Designing a minibinder against ribonuclease H

A protein surface made of strands and loops poses a mixed chemical problem: a partner must cover its nonpolar side chains without stranding the polar groups between them. Here that surface belongs to ribonuclease H from Bacillota, and the partner is a helical minibinder of 84 residues.

Target sequence: MDYIDVWTDGSCDNKNNEFGGVGIVMNYKSHNREISKAFGGGQTNNTMEMMAVVVALENIATTNIPIKIHSDSAYVVNCFLQKWYVNWRKNGWKNSKKKAVENKEIWERMIELVEKQRDVEFVKVKGHIGIPLNERCDQLAKSAVKKAREKKYGEEAS

Starting binder: MSKIQEFIMKMGKEALRLLKEKGKNDTKEELREAFKRIAREVGVEELVEKNVESVEKMFEKIKEEVEADEGGDNKIIFLIIAYI

In silico complex, binder last:
Amino acid sequence: MDYIDVWTDGSCDNKNNEFGGVGIVMNYKSHNREISKAFGGGQTNNTMEMMAVVVALENIATTNIPIKIHSDSAYVVNCFLQKWYVNWRKNGWKNSKKKAVENKEIWERMIELVEKQRDVEFVKVKGHIGIPLNERCDQLAKSAVKKAREKKYGEEAS
Amino acid sequence: MSKIQEFIMKMGKEALRLLKEKGKNDTKEELREAFKRIAREVGVEELVEKNVESVEKMFEKIKEEVEADEGGDNKIIFLIIAYI
């Protein structure tokens, strides 16, 4: 069965969280697409991992092709594998400590996009062990951050 | 392969063919007519009416990406996927 194979990664600058970025590689049959996109301040590793999935799905309007999403983010993947959002919807978006779930708005957008699709599967991948597509997504995300910083401060700021 | 998957692949092949015919000022009109023809052939005519605005944006993006000579024909399929 042919599916859209999606690899995602998110990145933040470590100094002051001024910029975030996402990197996405998509394959379908013999075709591929790469996406690199930067985001403004206030980002975390978790929000960029989430936004990588959001951006990928926003670039797949058709709902009739199965999608497999690879991410090294346990935060993202386990929500869907363990269906945490089902309980959140029932309990008013509270975590196990009875506090409001962080990043609710991004979760709601991501869940909306996943539910529009007929078939989305999430696959947890190990980060930092040399998986080529994971490394390519990391490069794309970091390149987006670097380019955004250069645009704001010029090349000497890097 | 679903009817939508068949449409995507046929439309992608035809779009590439039309864009390789350089020098035509009305390539968007040819893309539009090919879209209608292929949708009828495959049996997904609802795409013509339901997606008019999105399809026009798709045509603009296909032209832009091919004119930029960035990855050529690999991007056309995903541009169609992104808009339909």

Structures and rankings alike come from a model's prediction of each variant's interface, not from measurement. Each step alters the best design so far and is compared with it. Residues belong to the binder unless called the target's.

1. Problem: Y83 grazes the target's A61, and the terminal I84 grazes its A61 and T62. What does Y83V + I84L do? Solution: The variant ranks far lower, with no reliable placement on the target, and is dropped. Such faint contacts do not explain the fall.

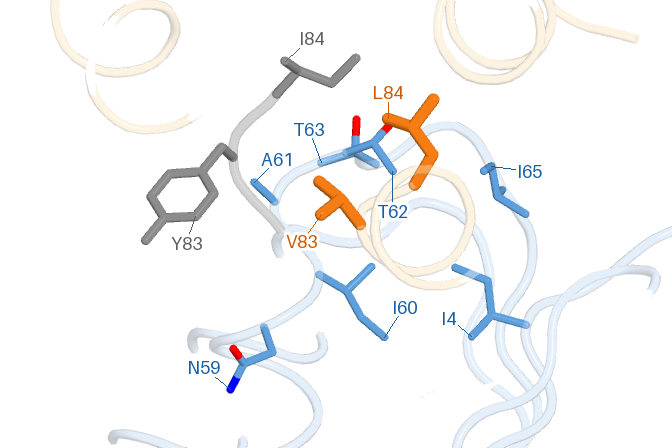
Y83V + I84L on the earlier pose near target A61 and T62, with old side chains gray, new ones orange and target residues blue. Each close-up shows one of several predicted models, with close polar atoms joined by dashes; the text goes by what most predictions agree on, which may be fewer bonds.

2. Problem: Q5, in helix 1, rests on target I65, while F78, in helix 5, lies against target I4, M26 to Y28 and H31 to R33. How does Q5E + F78W fare? Solution: It ranks higher and is carried forward. E5 adds a contact with target M1 and a hydrogen bond to target Y28. W78 keeps the old ring's neighbors and hydrogen-bonds to the target's H31 backbone, which a phenylalanine ring cannot do. I81 loses contact with target I4. Either new bond could contribute to the gain.

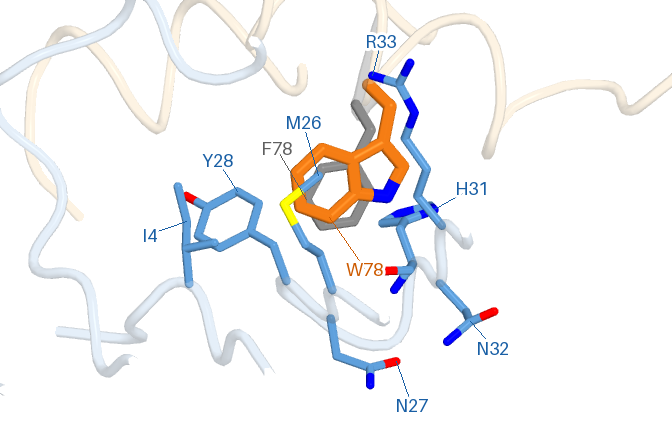
F78W among target I4, M26, Y28, H31 and R33.

3. Problem: In helix 5, I77 touches target H31. I81 sits against target Y28 and I60 and shares backbone hydrogen bonds with target A61 and T62. What follows from I77L + I81L? Solution: The design ranks far lower and cannot be placed with confidence. Leucine matches isoleucine in size but branches differently, so shape probably matters at one or both positions.

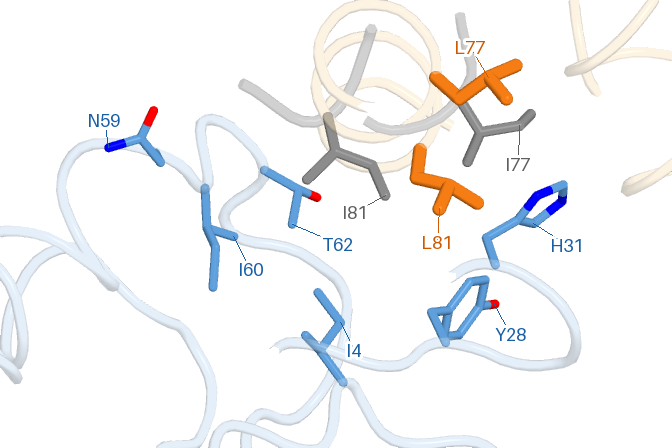
I77L + I81L beside target Y28, H31 and I60.

4. Problem: W78 covers the target's strands, I81 meets its Y28 and I60, and I84 brushes its A61 and T62. Where does W78S + I81M + I84W rank? Solution: Far lower, with no dependable complex predicted. Serine cannot fill the space of an indole ring, a plausible cause, although the other substitutions may share the blame.

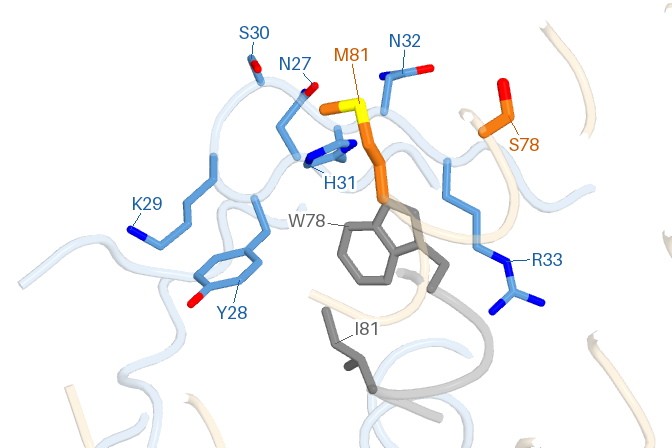
W78S + I81M on the earlier pose, with target Y28, H31 and R33.

5. Problem: E5 hydrogen-bonds to target Y28 and touches target M1 and I65, while I84 skims target A61 and T62. What comes of E5Q + I84S? Solution: This pair ranks far lower, and its position on the target becomes uncertain. Losing either the charge or the nonpolar terminal side chain could be responsible.

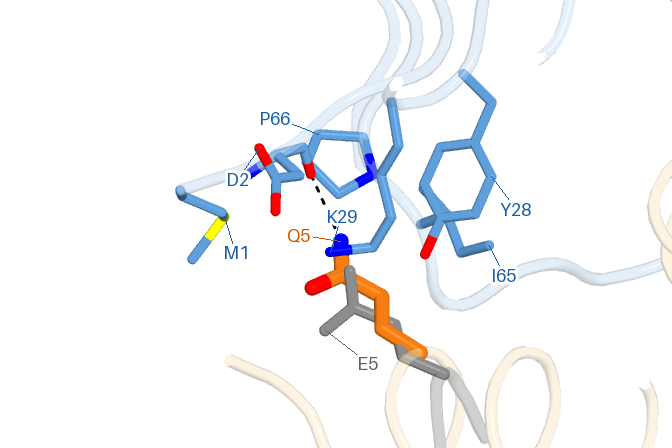
E5Q near target M1, D2, Y28 and I65.

6. Problem: M9, in helix 1, lies against target K29, and D73, in helix 5, against target H31. How does M9E + D73L compare? Solution: It ranks higher and becomes the best design so far. E9 only brushes target K29, while L73 keeps the contact with target H31. Leucine may cover the histidine ring better, and glutamate may suit the nearby positive charge, but their effects are not separated.

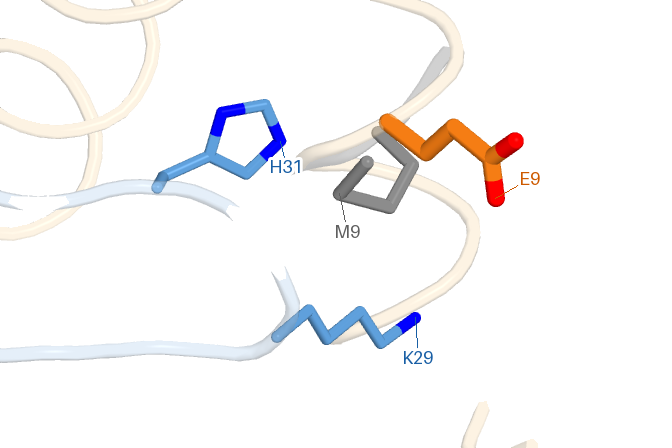
M9E beside target K29 and H31.

7. Problem: The binder's I4, in helix 1, lightly touches target T62, N64 and I65, and L73 leans on target H31. What happens with I4A + L73D? Solution: The result ranks far lower and has no trustworthy docked arrangement. Earlier designs dock with D73, so suspicion falls on the small alanine, or on aspartate in its new context.

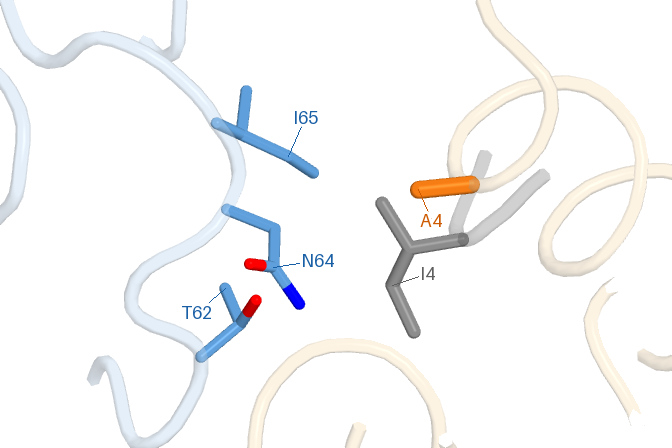
I4A near target T62, N64 and I65.

8. Problem: I81 nestles against target Y28 and I60, and Y83 just reaches target A61. What is the effect of I81W + Y83M? Solution: The variant ranks far lower, and the model finds no convincing fit. Tryptophan may be the wrong size and shape for position 81, though removing the tyrosine could also matter.

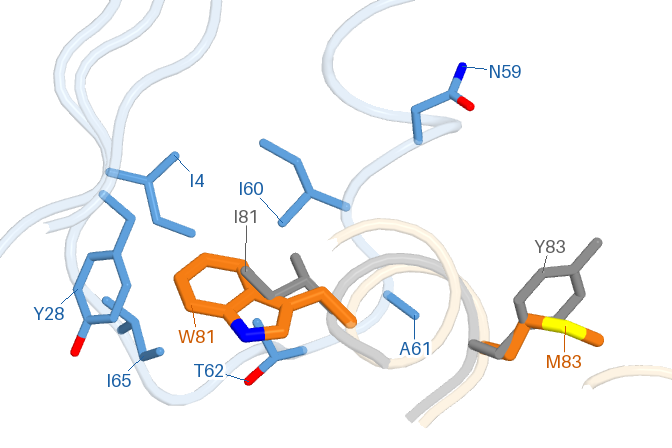
I81W + Y83M with target Y28, I60 and A61.

9. Problem: The binder's I4 skirts target T62, N64 and I65, while L73 covers target H31. Where does I4L + L73K land? Solution: It ranks far lower. L4 settles on target I65, but K73 has no stable partner. E5 loses its hydrogen bond to target Y28, and N74 loses both packing and a hydrogen bond with target H31. New contacts from E5, I8 and E9, to target K29, Y28 and H31 respectively, apparently fail to compensate.

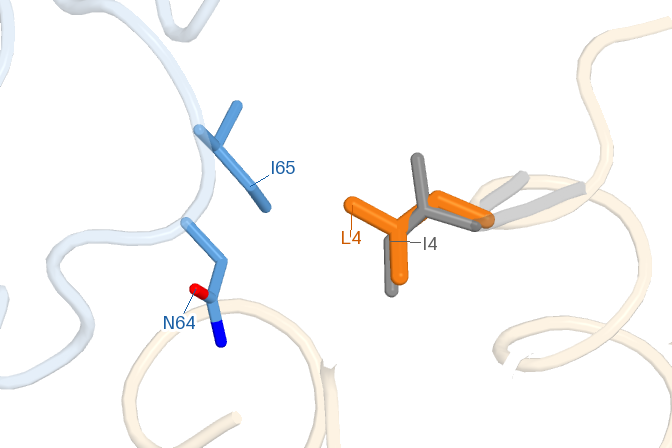
I4L near target N64 and I65, with the old binder laid onto the new pose.

10. Problem: A82, in helix 5, sits on target N59, and I84 grazes target A61 and T62. What does A82I + I84L bring? Solution: It ranks lower and is set aside. I82 touches target R33 as well as N59, L84 stays peripheral, and I77 reaches target Y28. However, the hydrogen bonds from E5 to target Y28 and from N74 to target H31 disappear. Extra bulk may nudge the binder out of alignment.

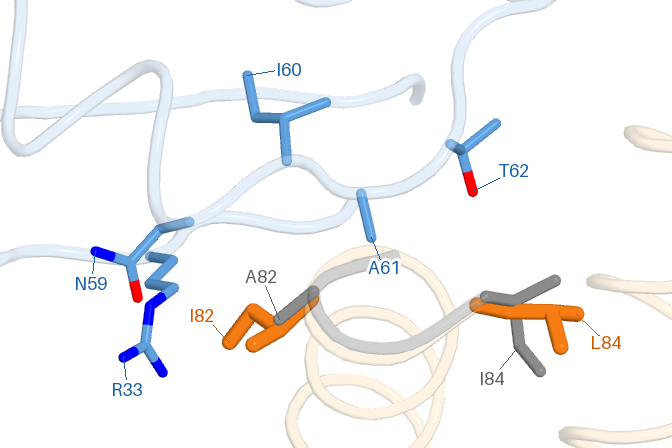
A82I + I84L with target R33, N59, A61 and T62.

11. Problem: L31, in helix 2, has no lasting target contact, whereas L73 meets target H31 and A82 meets target N59. How does L31Y + L73K + A82G do? Solution: The trio ranks far lower, leaving the complex ill defined. Glycine can loosen a helix, lysine may suit the histidine poorly, and tyrosine could disturb the fold, so no single cause stands out.

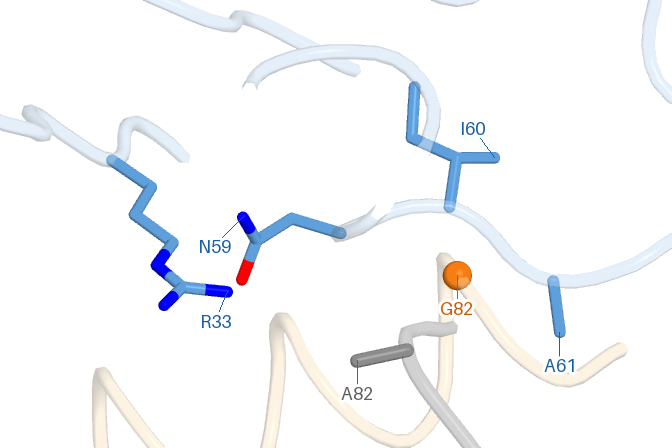
A82G near target R33, N59 and I60.

12. Problem: E5 hydrogen-bonds to target Y28, touches target I65 and lies near target D2. Y83 brushes target A61, and I84 target A61 and T62. What results from E5Q + Y83H + I84V? Solution: The design ranks higher, and all three substitutions are kept. Q5 retains those contacts, packs against target Y28 and hydrogen-bonds to the target's D2 backbone. I77 also reaches target Y28, while H83 and V84 remain marginal. Relief of repulsion between E5 and target D2 may help. Yet E5Q also features in step 5, so the accompanying residues evidently matter.

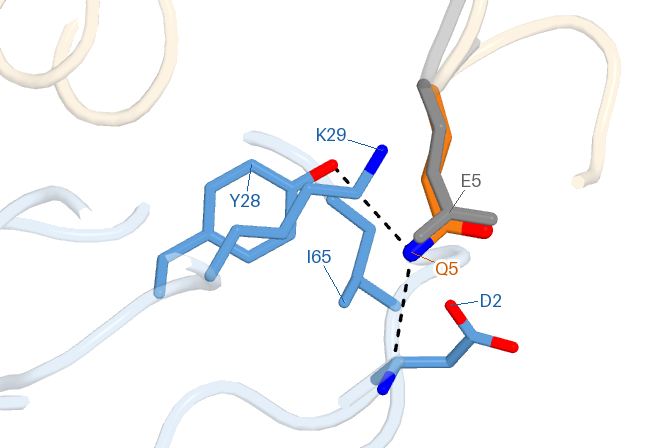
E5Q beside target D2, Y28 and I65.

13. Problem: W78 spans the target's strands and bonds to its H31 backbone, while I81 contacts its Y28 and I60. What about W78G + I81Y? Solution: It ranks far lower, with no credible placement. Glycine removes the broadest contact, and a ring at position 81 seemingly cannot replace it.

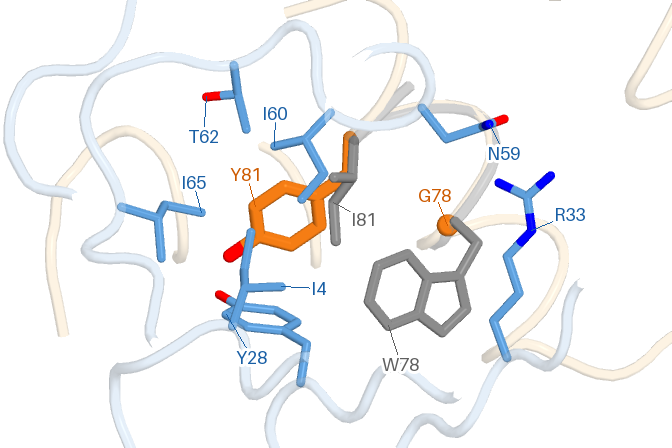
W78G + I81Y on the earlier pose, with target I4, Y28, R33 and I60.

14. Problem: Q5 hydrogen-bonds to target D2 and Y28 and touches target I65, and I77 lies on target Y28 and H31. How does Q5Y + I77L rank? Solution: Lower, so it is not kept. Y5 rests on target Y28 and K29 without either hydrogen bond, and L77 retains only target H31. L73 and N74 lose their packing on that histidine, W78 shifts its bond to the target's N32 backbone, and the binder's I4 meets target I65. The new packing probably cannot repay these losses.

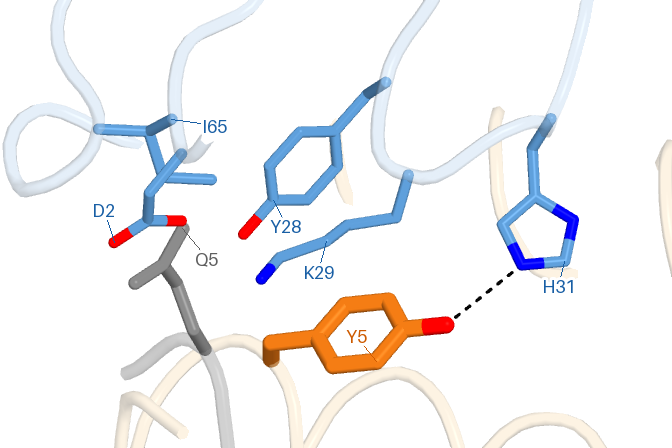
Q5Y near target D2, Y28 and K29.

15. Problem: I81 presses against target Y28 and I60, and H83 skims target A61. What is the outcome of I81K + H83E? Solution: This variant ranks far lower and has no reliably modelled complex. A charge on a nonpolar patch is a likely cost, though the glutamate may contribute.

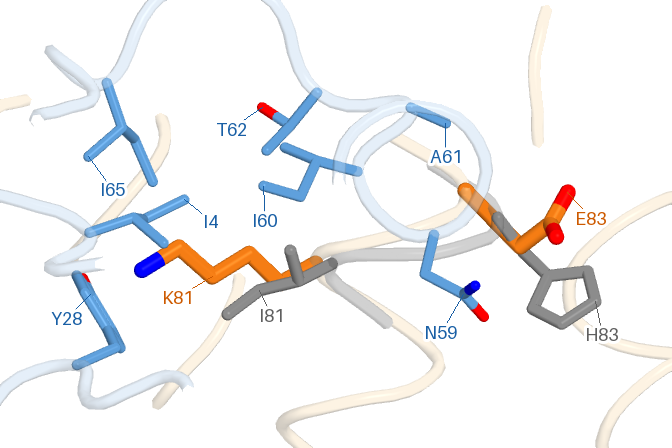
I81K + H83E on the earlier pose, with target Y28, I60 and A61.

The best design overall comes from step 12 and ranks far higher than the start, from which it differs by M9E + D73L + F78W + Y83H + I84V.

Final sequence: MSKIQEFIEKMGKEALRLLKEKGKNDTKEELREAFKRIAREVGVEELVEKNVESVEKMFEKIKEEVEADEGGLNKIIWLIIAHV

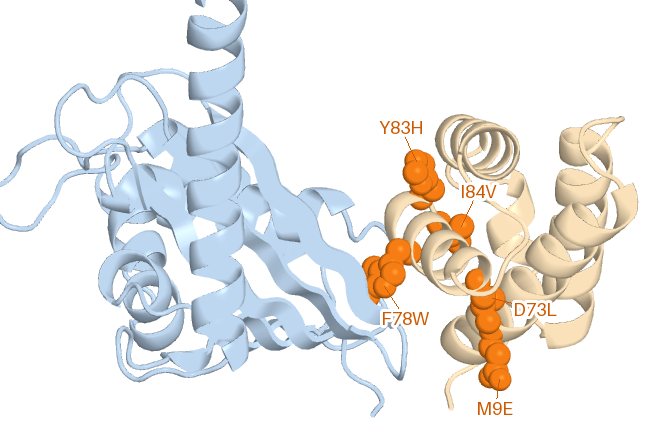
The final complex, with the target pale blue, the binder pale orange and side chains that differ from the start as orange spheres.

The predictions favor an interface carried by helix 5. At its center, tryptophan at 78 covers the target's strands and bonds to their backbone, while isoleucine at 81 fits target Y28 and I60. Around them, nonpolar L73 and I77 lie on target H31, polar N74 bonds to the target's N32 backbone, and a small alanine at 82 meets target N59. On helix 1, the preferred design offers a neutral hydrogen-bonding side chain at 5, near target D2 and Y28.

The rankings argue against shrinking 78, replacing I81 or A82, and placing lysine at 73 or tyrosine at 5, although each warning rests on combined substitutions. Positions 4, 83 and 84 also deserve care, since a light contact does not guarantee that predicted binding survives a change.